Designing a minibinder for a Bacteroidales beta-hydroxyacyl-ACP dehydratase

A phenylalanine on an accessible beta strand marks this site on beta-hydroxyacyl-ACP dehydratase from Bacteroidales, offering a binder both backbone hydrogen bonds and an aromatic ring to rest against.

Target sequence: MKLTNDMFTIARLDEARHAADIRLNADHLIYRAHFPGQPITPGVCIIKIILELAERFLTTPLRLQQVKNLKFIQPLSPVRHPEATVLFDHLDLTDGTVKLRGSVIHGEIVFTKFSLIARLDAIV

Starting minibinder, 80 residues: EEEDEEEEDDNANNISAIDEDGNTMRVTIPKGVKIDIDKLIQRALEYAKKGKPYKKVSKNFYYLELEDAAEEYGAKLEPV

This is the structural model for those sequences.
Amino acid sequence: MKLTNDMFTIARLDEARHAADIRLNADHLIYRAHFPGQPITPGVCIIKIILELAERFLTTPLRLQQVKNLKFIQPLSPVRHPEATVLFDHLDLTDGTVKLRGSVIHGEIVFTKFSLIARLDAIV
Amino acid sequence: EEEDEEEEDDNANNISAIDEDGNTMRVTIPKGVKIDIDKLIQRALEYAKKGKPYKKVSKNFYYLELEDAAEEYGAKLEPV
Repeated sequence: MKLTNDMFTIARLDEARHAADIRLNADHLIYRAHFPGQPITPGVCIIKIILELAERFLTTPLRLQQVKNLKFIQPLSPVRHPEATVLFDHLDLTDGTVKLRGSVIHGEIVFTKFSLIARLDAIV
Repeated sequence: EEEDEEEEDDNANNISAIDEDGNTMRVTIPKGVKIDIDKLIQRALEYAKKGKPYKKVSKNFYYLELEDAAEEYGAKLEPV
């Protein structure tokens, strides 16, 4: 499953800062169910977006191994906040394991803070 | 300083979310449990395809996936 160019598009990719500016697709089918009249990006979709962006920066498939810490601070609405930035403070690959640490923001608003562990998906 | 509250428990996976009343809810996932993110997303998509709202949670409207993780993976859901 891939959400890039389906639920969201990458407007800008800053490899020096490990930051991605994204635009959410408010017309995505999932928002009809989540939730009618009040579209909110599902938390599991936010995790998937983070993983796909990490795969883009590292140019390798990843699989989620562990959620060390994950905070959903404010709802990420594709209508109220169609644009957001995923910023990685840590994007460290060591021995097939990747530490993913950062935040999902827009200006002064913080939607999510995350600390995840992923593994290289060995079949490349 | 970075030691940091994000590593409160080396043996547990923690997901927390602020509910619609401003209270923090936490999901603690047992060590060694693998979460299938694609499976959870597919579940939400199936509701949309059927023209049905995703499973309703009255007070935690924004955090429905936390309850699915608790049910599916044996995680504990509790206020912080």

All structures and binding outcomes here are computational estimates, and none has been measured. Each candidate mutates the current lead, initially the starting design. Residues belong to the binder unless labelled as the target's.

Problem: A44, in the first helix, touches target I30. What does A44I do?

Solution: Computed binding goes up, and this candidate becomes the current lead. Isoleucine also reaches target H34 and P42, probably filling space that alanine leaves empty.

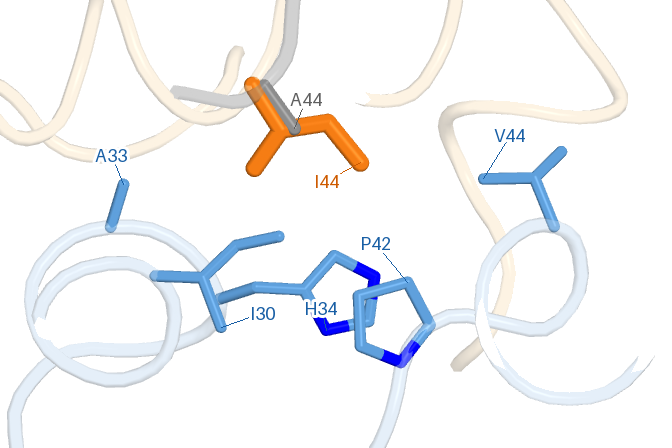
A44I, with the old side chain gray, the new one orange, and target residues including I30, H34 and P42 blue. Each close-up shows one of several predicted models, with close polar atoms joined by dashes; a bond that most other predictions lack is treated as absent in the text.

Problem: Strand residue I15 lies against target V67, L70 and F72, and helix residue I41 against target M1, V44, C45 and K48. How does I15S+I41D fare?

Solution: It is predicted to bind far more weakly. Serine gives up the strand's hydrophobic contacts, and the binder shifts. Aspartate hydrogen-bonds to the backbone of target C45, but burying its charge is probably costly.

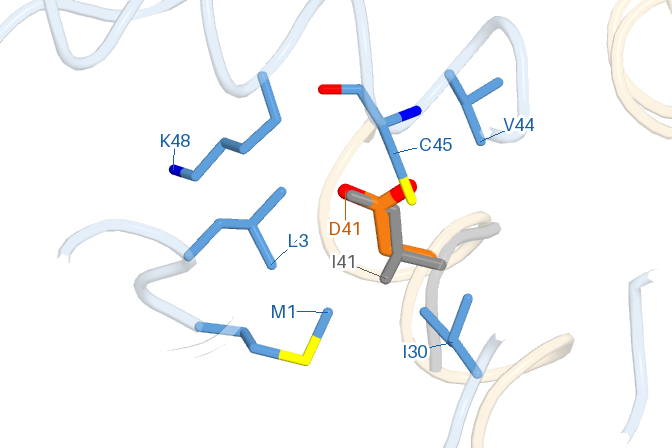
I41D beside target M1, V44, C45 and K48.

Problem: E65, in the second helix, hydrogen-bonds to target H34 and the backbone of target G43 and V44. What follows from E65L?

Solution: Computed binding is about the same, so the current lead stays. Leucine meets target G43, V44 and F72, and this packing may offset the lost hydrogen bonds.

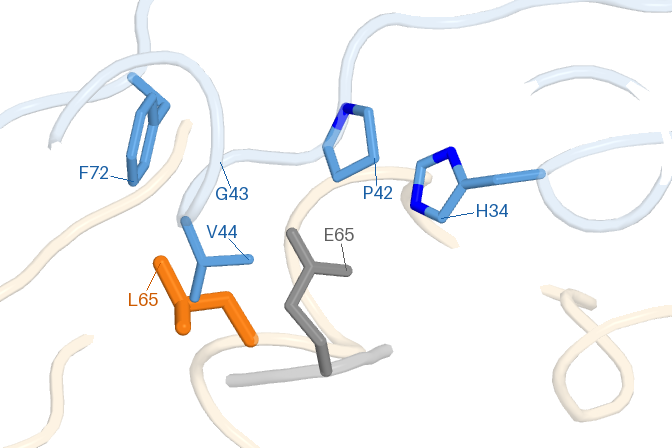
E65L among target H34, G43, V44 and F72.

Problem: In the first helix, I37 touches target V44, I47 and L64, while Q42 touches target M1. What about I37F+Q42V?

Solution: Predicted binding hardly moves, and neither mutation is kept. Phenylalanine adds target V67 and valine still meets target M1, suggesting tolerance for these nonpolar replacements.

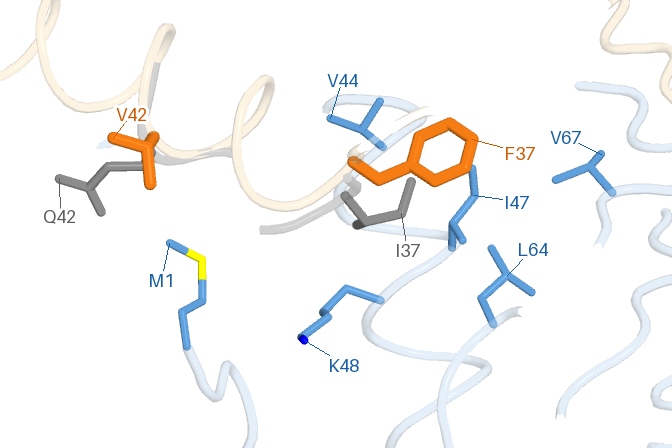
I37F+Q42V with target M1, V44, I47, L64 and V67.

Problem: Loop residue E8 has no steady partner, loop residue P53 touches target P36, and L64 in the second helix touches target F35. How does E8V+P53V+L64P compare?

Solution: It is a better predicted binder and becomes the current lead. V8 grazes target K68 and N69, the other two keep their partners, and N14 gains hydrogen bonds to the target backbone. Proline may steady the start of its helix, but no mutation can be credited individually.

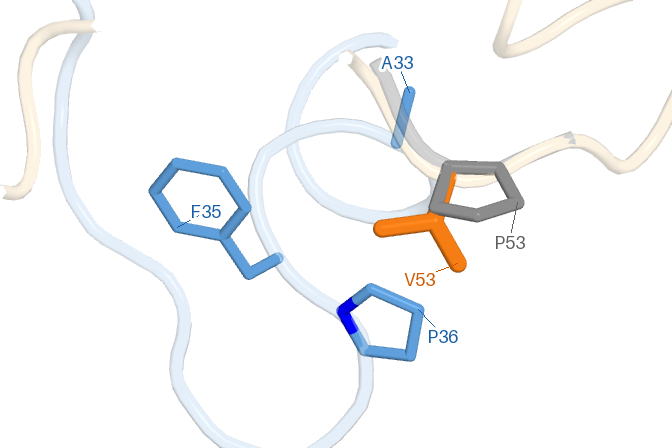
P53V near target A33, F35 and P36.

Problem: V53 now rests on target P36. What does V53L do?

Solution: It is expected to hurt. Leucine adds a contact with target F35 while K56 loses its own, so the longer side chain may displace a useful neighbor.

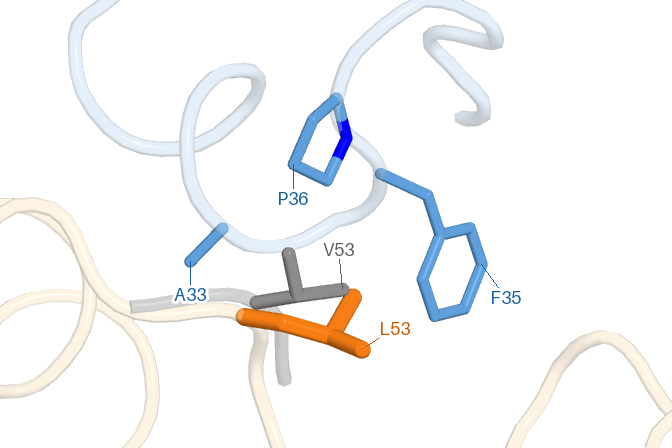
V53L near target A33, F35 and P36.

Problem: Strand residue N13 touches target Q66 and bonds to the backbone of target V67. In a loop, K56 meets target F35 and Y63 meets target G43 and F72. What happens with N13D+K56R+Y63Q?

Solution: Computed binding drops sharply. All three keep their partners, but A12, N14 and Y62 lose hydrogen bonds to the target. The new charge or the missing ring may disturb the surrounding fit.

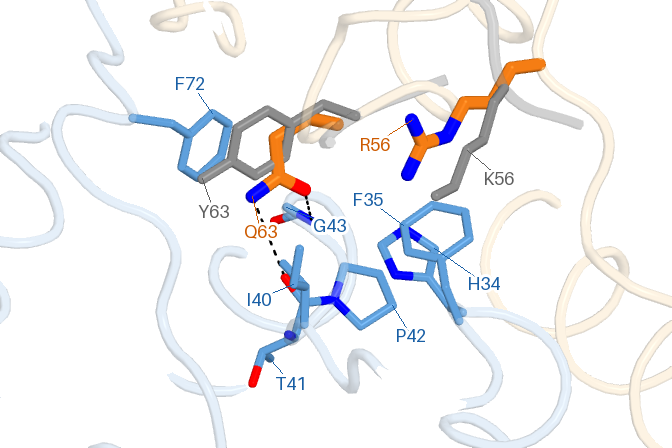
Y63Q+K56R with target F35, G43 and F72.

Problem: Next to N13 and its contact with target Q66, N14 and S16 pair backbone to backbone with target V67, L70 and F72. How does N13S+N14M+S16R fare?

Solution: This is a much poorer predicted binder. The pairing survives, but serine leaves target Q66 and methionine loses a hydrogen bond to the backbone of target K68. Arginine lies against target K71, where like charges may repel.

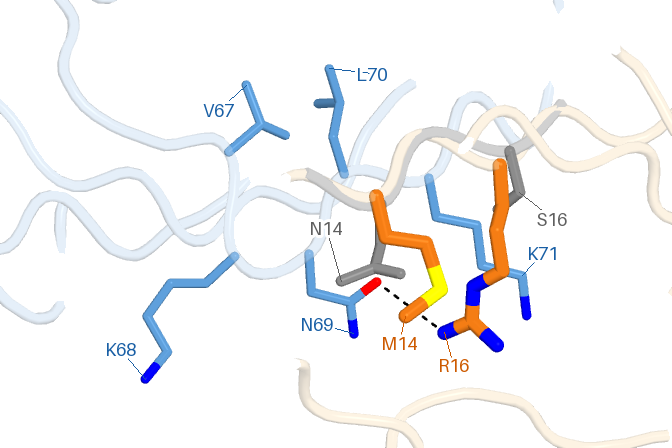
N14M+S16R along target V67 through K71.

Problem: Loop residue Y54 rests on target A33 and shares a backbone hydrogen bond with it. What is the effect of Y54F?

Solution: The mutation is predicted to weaken binding. The backbone bond remains, but the packing goes, as does Y62's hydrogen bond to target Q38. The hydroxyl may help position this loop.

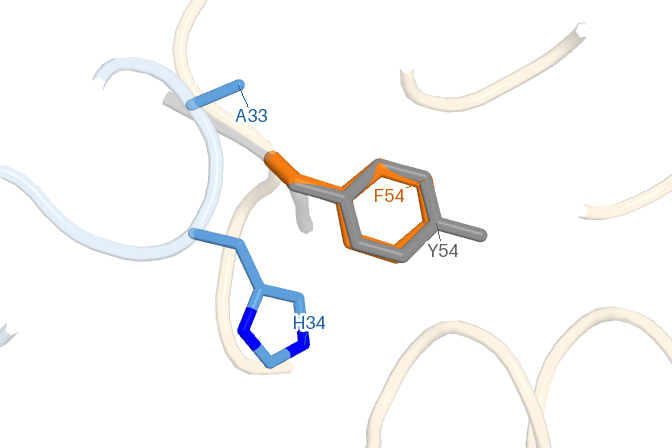
Y54F beside target A33 and H34.

Problem: Loop residue D10 bonds through its backbone to target Q66, and A69 in the second helix has no steady contact. What does D10P+A69M do?

Solution: It is predicted to bind more tightly and becomes the current lead. P10 keeps the bond, M69 brushes target V44, and I37 regains contact with that valine. A stiffer loop or fuller packing could be responsible.

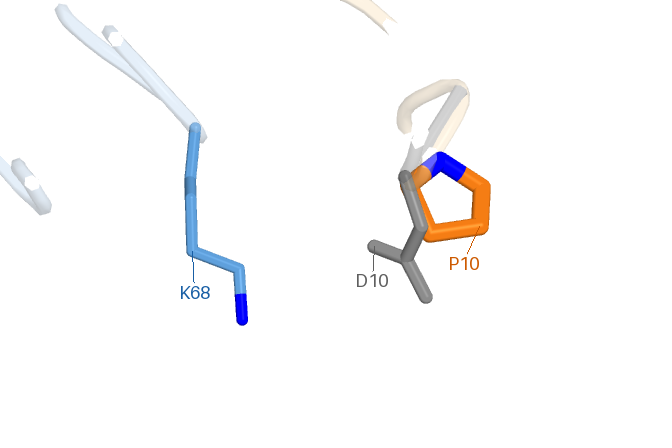
D10P near target K68.

Problem: A12's backbone bonds to target Q66, while A17 in the same strand and L66 in the second helix touch target F72. What about A12R+A17M+L66V?

Solution: Computed binding goes down steeply. R12 and M17 keep those contacts, but valine scarcely reaches target F72, and K31 leaves target Q66. A poorer fit around the ring is one possible cause.

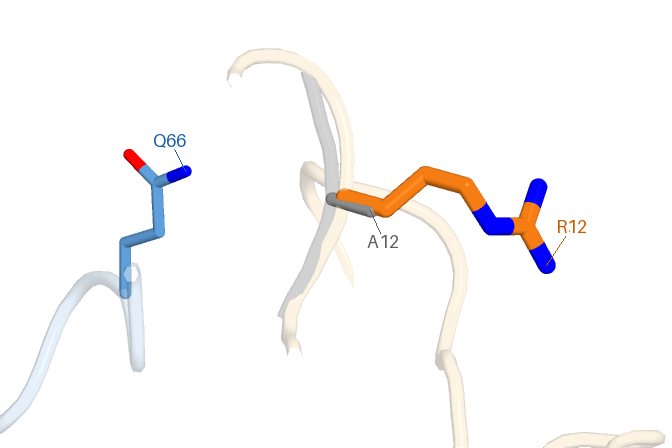
A12R beside target Q66.

Problem: Loop residue E5 grazes target N69, and E65 bonds to target H34 and G43. How does E5Q+E65L compare?

Solution: The pair is expected to hurt. Leucine again trades hydrogen bonds for packing, but now Y63 and L66 lose target F72. Since E65L alone is neutral in an earlier lead, the cause could be E5Q or leucine's changed surroundings.

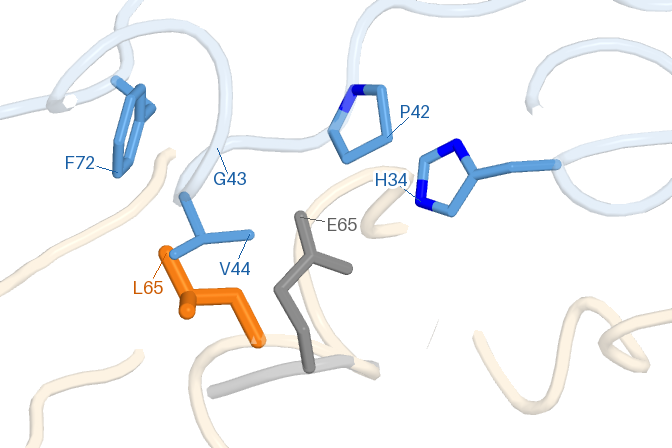
E65L with target H34, P42, G43, V44 and F72.

Problem: V8 sits against target N69, and A12's backbone bonds to target Q66. What follows from V8Y+A12W?

Solution: The candidate is predicted to bind more weakly. Tyrosine only skims target K68, tryptophan adds no contact, and N13 stops packing against target V67. The rings may fit poorly here.

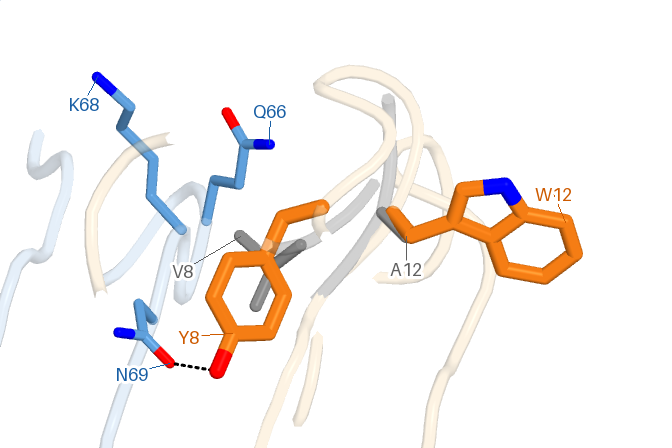
A12W+V8Y near target Q66, K68 and N69.

Problem: E5 lightly touches target N69, and L40 in the first helix meets target V44. What does E5D+L40Y do?

Solution: Computed binding is essentially unchanged, and the current lead stays. Both positions keep their partners. E65 loses its bond to target H34, but hydrogen bonds gained elsewhere may compensate.

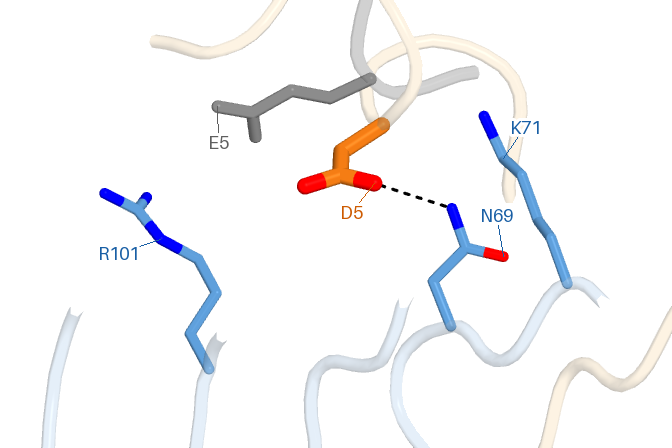
E5D near target N69, K71 and R101.

Problem: A12 bonds to target Q66, K49 in the first helix grazes target L29, and Y54 rests on target A33. How does A12T+K49E+Y54W fare?

Solution: It is a far poorer predicted binder. T12 keeps its bond, E49 settles against target L29, and W54 packs against target H34 instead, while K56 loses target F35. As with Y54F, losing tyrosine's fit may matter, though its share is unknown.

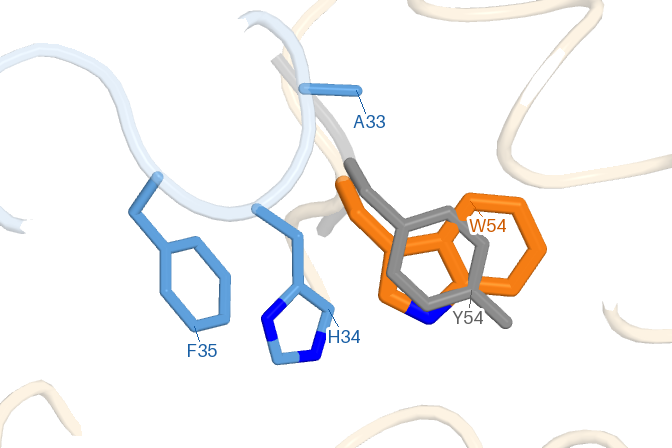
Y54W beside target A33, H34 and F35.

Problem: Loop residue N11 has no steady partner, N13 touches target Q66 and V67, and I44 meets target I30, H34 and P42. What happens with N11D+N13W+I44A?

Solution: Computed binding falls a long way. D11 brushes target Q66, while tryptophan spreads along the target strand but loses the bond to the backbone of target V67. Alanine retains only target I30, probably undoing the gain from A44I.

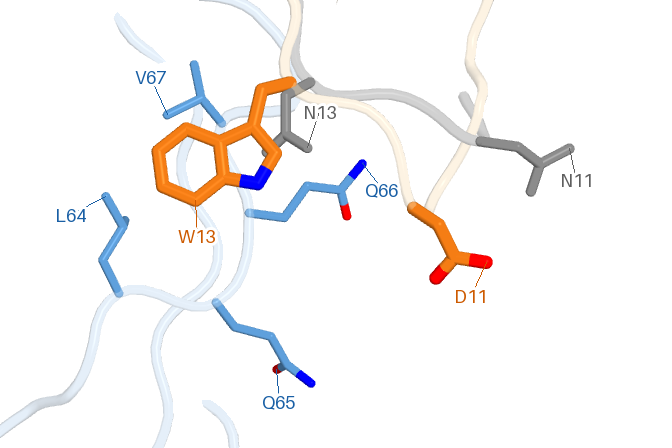
N13W+N11D along target L64 through V67.

Problem: N13 bonds to the backbone of target V67, and Y63 lies against target G43 and F72. What about N13Y+Y63A?

Solution: These mutations are predicted to weaken binding greatly. Y13 bonds to the backbone of target Q65 instead, and A63 has no steady contact. Either the redirected bond or the lost aromatic packing could explain it.

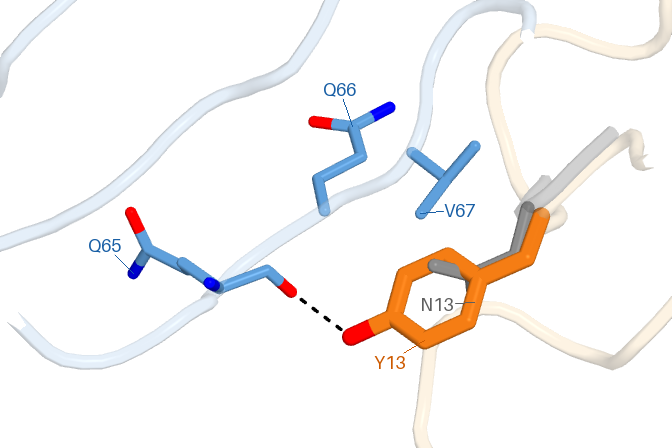
N13Y beside target Q65, Q66 and V67.

The best design overall carries E8V+D10P+A44I+P53V+L64P+A69M. It is a far better predicted binder than the start, with a confidently modelled interface.

Final sequence: EEEDEEEVDPNANNISAIDEDGNTMRVTIPKGVKIDIDKLIQRILEYAKKGKVYKKVSKNFYYPELEDMAEEYGAKLEPV

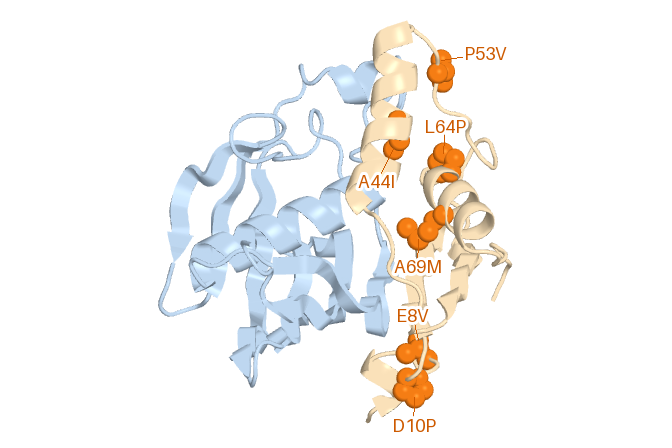
The final complex, with the target pale blue, the binder pale orange, and side chains that differ from the start as orange spheres.

The predictions favor a binder strand that pairs with target V67, L70 and F72, with hydrophobic I15 alongside and hydrogen-bonding asparagines at 13 and 14. In the first helix they favor nonpolar side chains at 37, 41 and 44, and isoleucine at 44 is the only gain isolated by a single mutation. Farther on, they prefer valine to leucine at 53 and tyrosine to phenylalanine at 54, with Y63 and L66 against target F72. V8, P10, P64 and M69 are supported only in combination, while positions 37, 40 and 42 tolerate some variety.

The predictions argue against polar replacements at 15 and 41, bulky rings at 8, 12 and 13, and smaller side chains at 44, 63 and 66, although most of these warnings rest on mutations made together.